Mutating a nanobody against an iron-only hydrogenase system regulator

A helical glutamate, paired with arginines from the nanobody's framework, was the most distinctive residue of the modelled site on this bacterial target, an iron-only hydrogenase system regulator. All structures and the effect of every mutation were predicted by computer, not measured.

Target sequence: MKKSIVVIHMHRRRTAAARVQKALTDYGCIIKTRLGIHDGVLDKCSDEGLILLEVVGAPGETRALEKALKACPGVKTKTVAIPL

Starting nanobody: QVQLQESGGGLVQAGGSLRLSCAASRSIDDMAALNWYRQPPGMQRELVATIVTARVINYADSVKGRFTISRDRARNTVYLQMNSLKPEDTGVYYCNAIEYGEDPDIEYDYWGQGTQVTVSS

Co-folded model of the target and the binder:
Amino acid sequence: MKKSIVVIHMHRRRTAAARVQKALTDYGCIIKTRLGIHDGVLDKCSDEGLILLEVVGAPGETRALEKALKACPGVKTKTVAIPL
Amino acid sequence: QVQLQESGGGLVQAGGSLRLSCAASRSIDDMAALNWYRQPPGMQRELVATIVTARVINYADSVKGRFTISRDRARNTVYLQMNSLKPEDTGVYYCNAIEYGEDPDIEYDYWGQGTQVTVSS
């Protein structure tokens, strides 16, 4: 098993949230930690969102999660593998 | 390149059980999905079961409750436990693995040679 950090950026959080949540639920067994970060905490009008995932799973499972997330409109992801 | 080799097929009477095995030449941890398909006589190949993660396991309606897909990561092997077999389960069963590249739009598709399952009435 390997650890990865998956960064999820949603350009239109309110539009994308349901689709992103479904992907996170489907792959919940490999998601150890989920951290939601609001852009512009003092700006309640922001619809951008950022999620960090600590993913512990096989490389194929992590790539399947990444593919499911990238299929969500307006969602961009970056995955960083942690060698430790 | 991944080689997949099925085994465990054979002749069995209706109501019986078989366990199919699919040995992979490379770690199945690299695969995004592991599938079993079957091709009944004179028909097209159809999906039987899919395993992606422990929570995302899919079965064809015709096999739900009777078939179980599983894997053994240490042995690089995928299994299909087939119980309560019926004559309509007769066919060639194929192991299939899907691998995504670093660019997830790049998809690699691997197939085994197949193993014959024949269910007699």

Residues are numbered sequentially along each chain, not by an antibody scheme. The glutamate, target E61, formed salt bridges with binder R71 and R73. CDR1 lay against target A58, G60 and A64, CDR2 against D26, Y27, C29 and E61, and CDR3 along the helix bearing R63, K67 and K70. Each mutant was compared with the reference, the best design so far, and mutations were carried forward only when they improved on it.

The binder bearing V56F, in CDR2, was predicted to perform like the reference. Valine had packed against target D26, and the larger phenylalanine also reached Y27, but the added contact brought no clear gain.

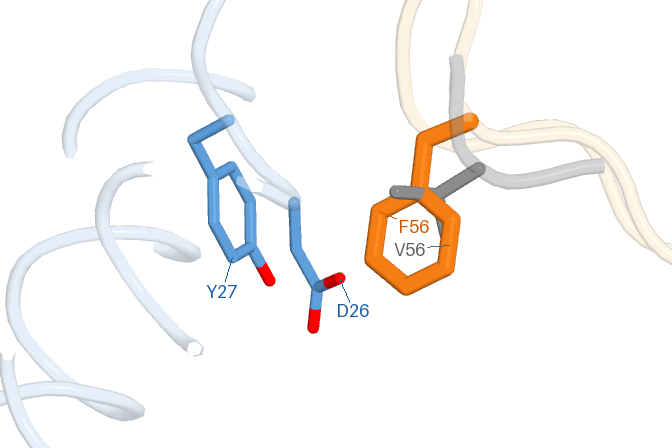
V56F beside target D26 and Y27, with the old side chain gray, the new one orange and target residues blue. These views use one predicted model apiece and draw its polar contacts as dashes; the text counts only contacts that most of the models share.

The T53V mutant, also in CDR2, looked like a worse binder than the reference in the prediction. Threonine had rested on target Y27 and E61, whereas the mutant could not be placed reliably. Valine has a similar shape but no hydroxyl, which may have mattered in this particular background.

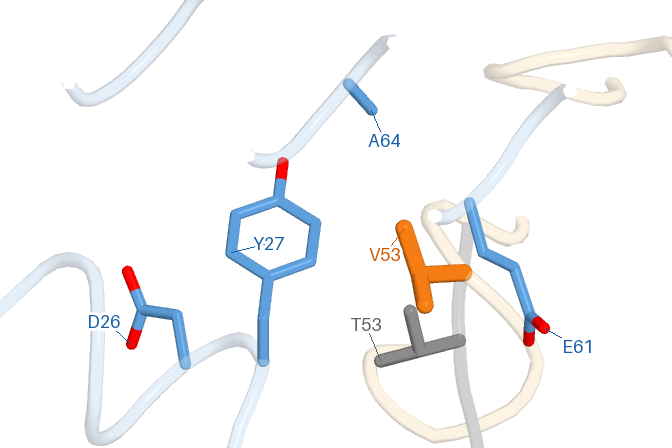
T53V with target D26, Y27, E61 and A64.

Combining D29Y in CDR1 with R55E in CDR2 lowered predicted binding. Binder D29 had touched target A58 and shared a backbone hydrogen bond with G60, while R55 had leaned on target C29. The mutant had no dependable pose, and the added bulk could not be separated from the charge reversal.

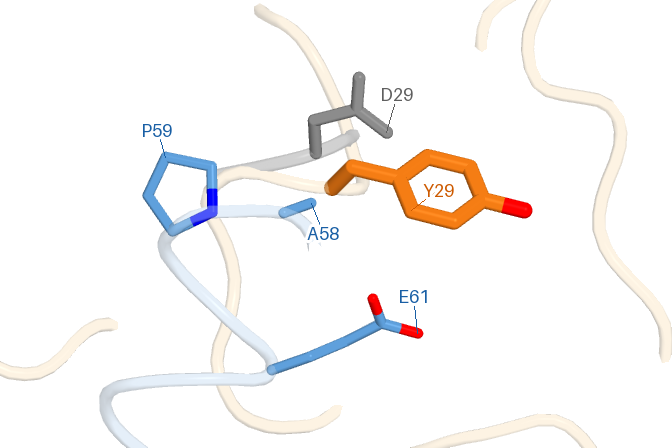
D29Y with target A58, P59 and E61.

R55D together with Y100P gave a weaker predicted binder than the reference. In CDR3, Y100 had lain across target R63, A64 and K67, and the mutant's placement was uncertain. Proline removes the aromatic ring and constrains the backbone, though an acid replacing R55 near target C29 could also have contributed.

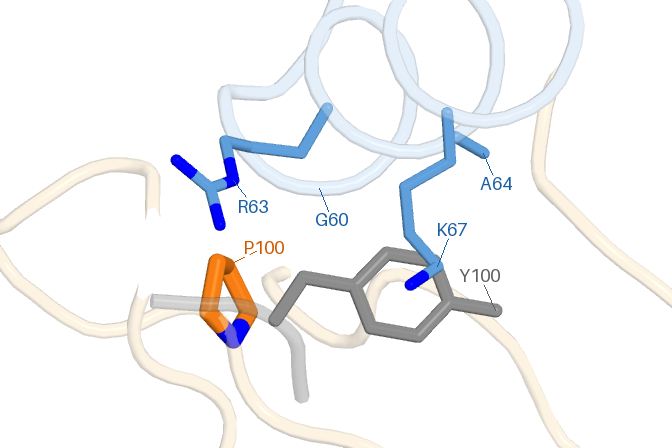
Y100P with target G60, R63, A64 and K67.

With R55M alone, the reference was matched in predicted binding. Methionine kept the contact with target C29 and added G28, while binder P104 lost touch with target K70. A long neutral side chain apparently served as well as arginine, suggesting that positive charge was dispensable here.

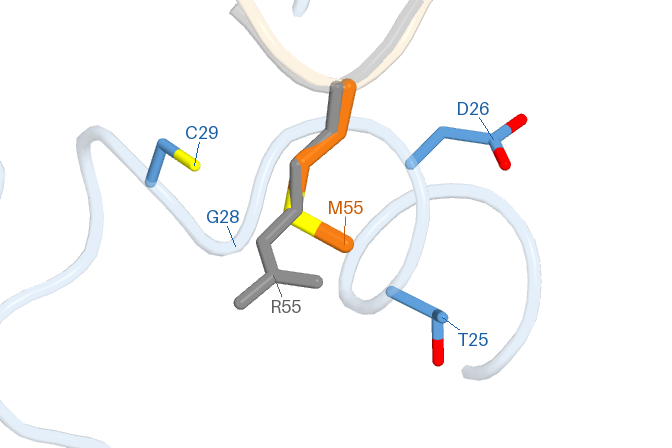
R55M with target T25, D26, G28 and C29.

The binder bearing Y100S was predicted to underperform the reference, and no trustworthy pose emerged. Serine keeps a hydroxyl but is too short to cover target R63, A64 and K67. The tyrosine ring probably mattered because it could lie flat on the alanine and the hydrocarbon stems of the basic residues.

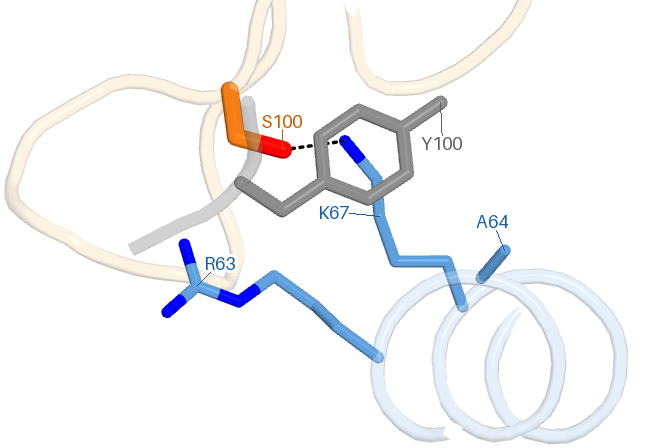
Y100S with target R63, A64 and K67.

The P104S mutant, in CDR3, looked neither better nor worse in the model. Proline had packed against target K67 and K70, with a backbone hydrogen bond to K67. Serine instead hydrogen-bonded to E66 and the backbone of R63, and binder T53 gained a bond to the backbone of target D26. The new polar contacts seemed only to offset what was lost.

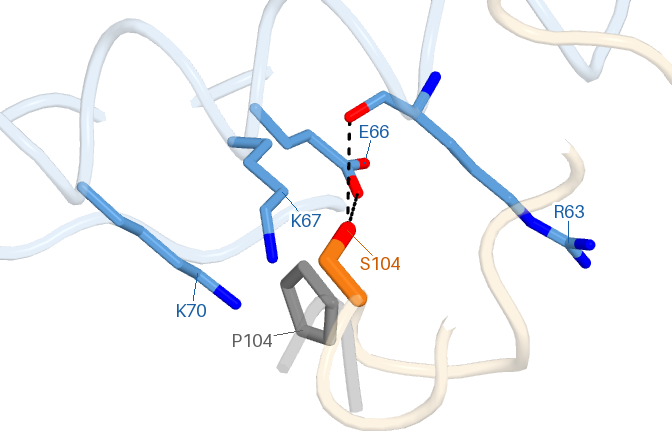
P104S with target R63, E66, K67 and K70.

P104V raised predicted binding and became the reference. Valine preserved proline's contacts and backbone hydrogen bond while extending the packing to target R63 and E66. Neighboring binder D105 also gained a salt bridge with K67. A branched nonpolar side chain likely suited the stems of these charged helix residues.

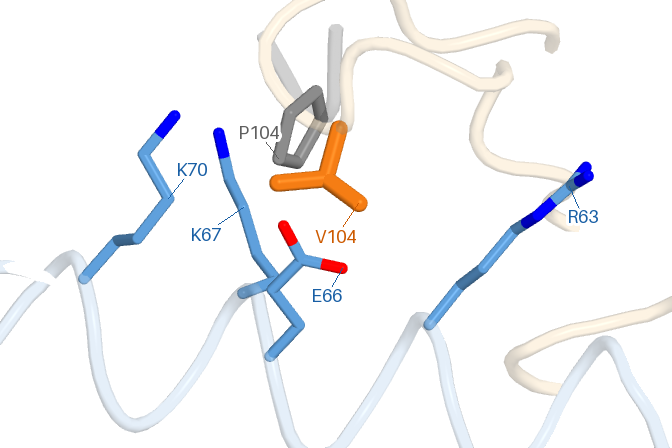
P104V with target R63, E66, K67 and K70.

Added to this reference, D30E in CDR1 gave an equally effective predicted binder. Aspartate had only grazed target P59 and G60. The longer glutamate settled against P59, but this peripheral contact seemed to count for little.

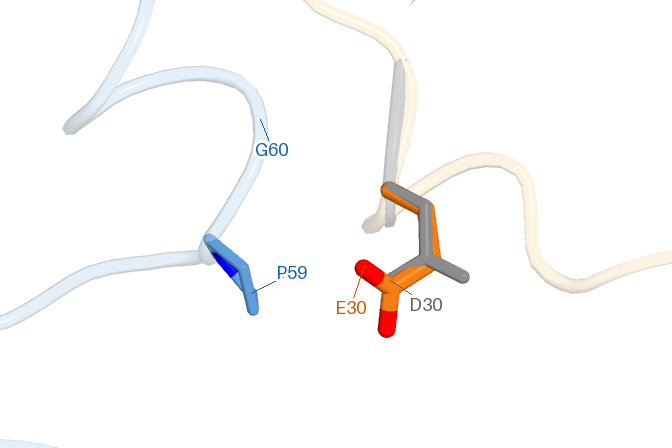
D30E with target P59 and G60.

When T53V was made alongside V104, predicted binding matched the reference. Valine packed against target Y27 and E61 just as threonine had. The hydroxyl was therefore not essential, and the contacts did not explain why the same mutation had been costly before.

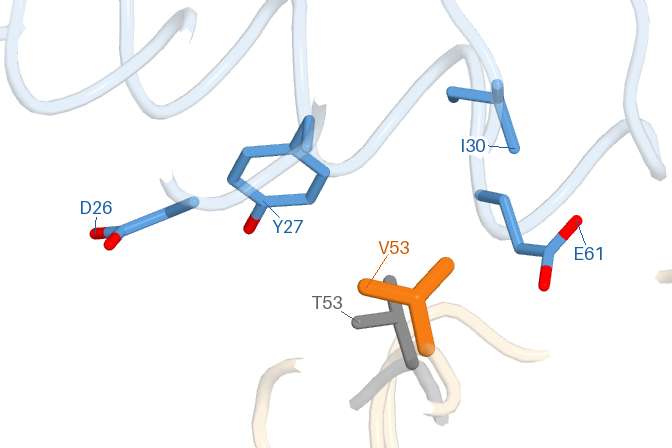
T53V with target D26, Y27, I30 and E61.

The binder bearing G101A, in CDR3, was predicted to fall far short of the reference and had no reliable pose. Glycine had merely brushed target R63. So large a loss from one methyl group suggested either very little room or a loop conformation that only glycine adopts easily.

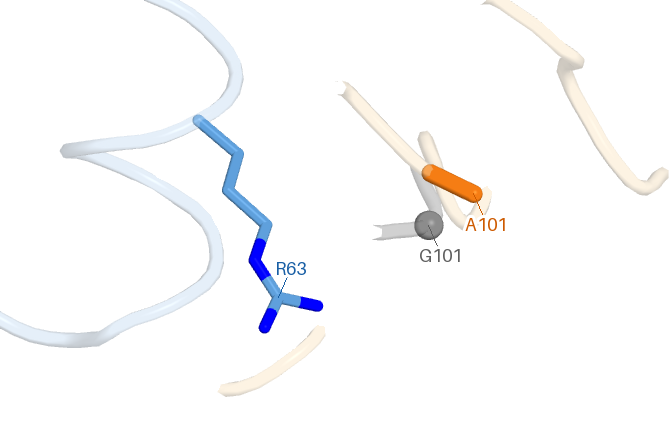
G101A near target R63, with the mutant laid onto the earlier design's pose.

On its own, D29Y looked like a worse binder in the prediction. Tyrosine retained the contact with target A58 and the backbone hydrogen bond with G60, but binder R73 lost its salt bridge to target E61. The damage may thus have been indirect, with the aspartate helping to position that arginine.

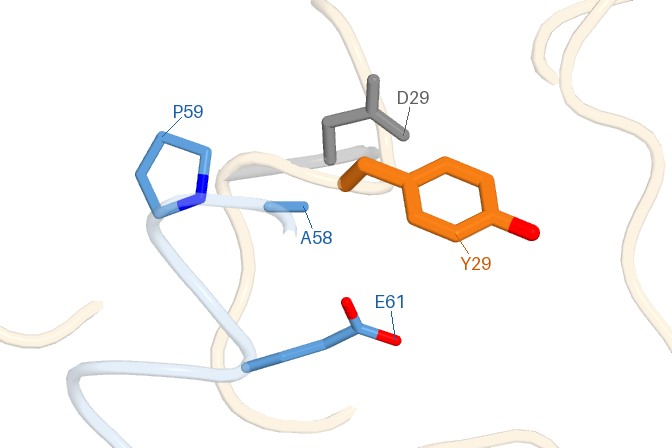
D29Y with target A58, P59 and E61.

D29M with Y100I sent predicted binding sharply down and left the pose unresolved. In the reference, binder D29 met target A58 and G60, while Y100 covered R63, A64 and K67 and made a backbone hydrogen bond to R63. Hydrophobic side chains were evidently not enough, although neither mutation could be blamed individually.

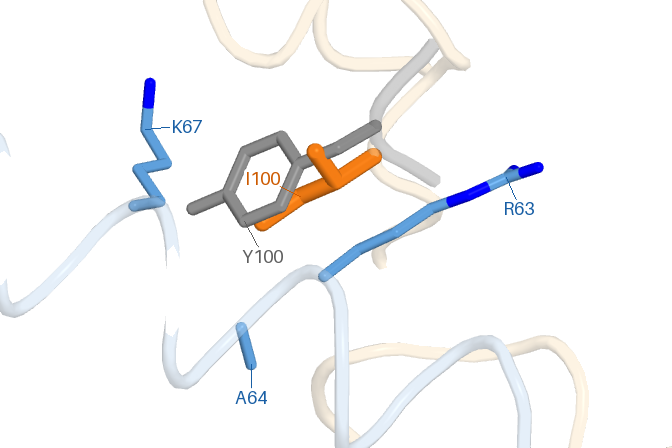
Y100I with target R63, A64 and K67.

V56F paired with D105S produced a stronger predicted binder, and both were carried forward. Phenylalanine again added target Y27 to the D26 contact, while serine gave up the salt bridge and scarcely reached K67. That bridge was apparently expendable. V56F had been neutral in an earlier background and D105S was not tested alone, so the credit belonged to the pair.

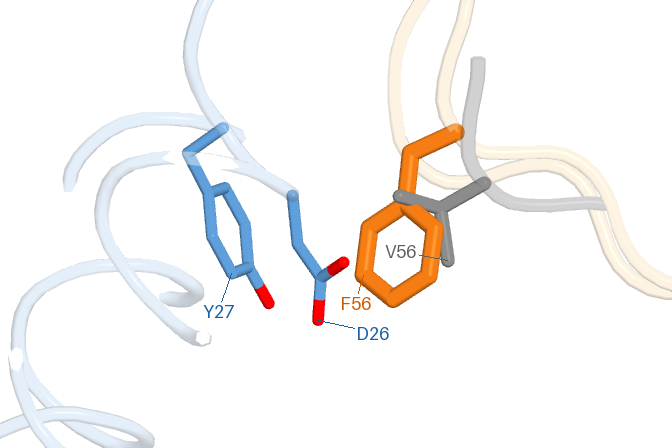
V56F with target D26 and Y27.

With A33P in CDR1, the reference was outperformed in predicted binding, and this mutant replaced it. Neither alanine nor proline touched the target consistently, but adjacent binder A32 shifted from target A64 to E61. Proline may have helped by stiffening or reshaping the loop.

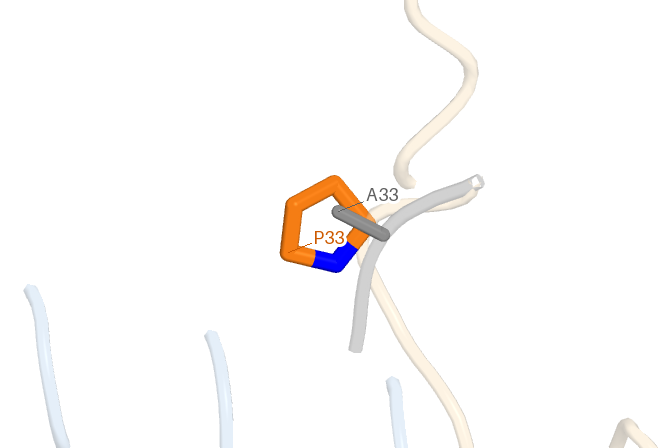
A33P, with no target residue close enough to be drawn.

The binder bearing G101W was predicted to perform far worse than the reference and could not be positioned with confidence. Tryptophan put a bulky ring where glycine had just skirted target R63. Since alanine had also been very costly, the likely problem was having any side chain there.

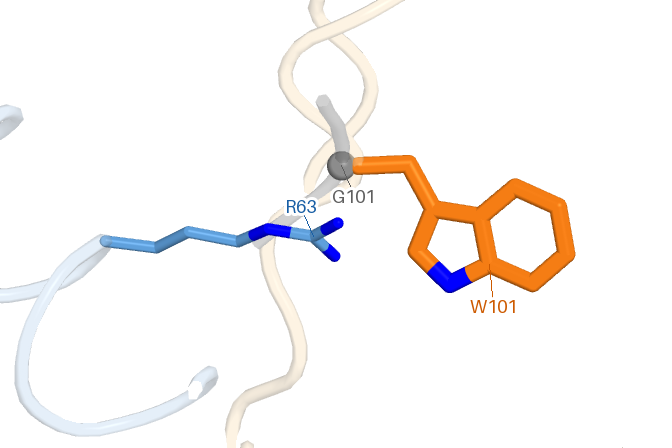
G101W near target R63, with the mutant laid onto the earlier design's pose.

The best design overall carried A33P, V56F, P104V and D105S. It was predicted to bind far better than the starting nanobody, with moderate confidence in its modelled interface.

Final nanobody: QVQLQESGGGLVQAGGSLRLSCAASRSIDDMAPLNWYRQPPGMQRELVATIVTARFINYADSVKGRFTISRDRARNTVYLQMNSLKPEDTGVYYCNAIEYGEDVSIEYDYWGQGTQVTVSS

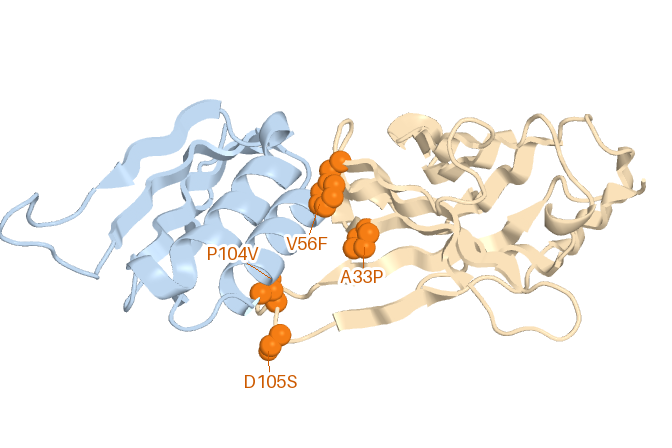
The final complex, with the target pale blue, the binder pale orange and side chains that differ from the start as orange spheres.

For this target, the predictions favored covering the helix from R63 to K70 with an aromatic tyrosine at binder position 100 and a compact nonpolar valine at 104, while keeping glycine at 101. They favored retaining binder D29 beside target A58 and G60, with R71 and R73 paired to target E61, and proline at binder position 33. Around target D26 and Y27, the preferred design packed V52, T53 and F56, the last accepted together with serine at 105. Binder position 55 tolerated either arginine or methionine against target C29.

The predictions argued against side chains at binder position 101, shrinking Y100 and putting tyrosine at 29. Acids at 55 appeared only in poorer double mutants, so their own cost remained uncertain. Extra contacts alone did not ensure better predicted binding, and a mutation's effect could depend on the background in which it was made.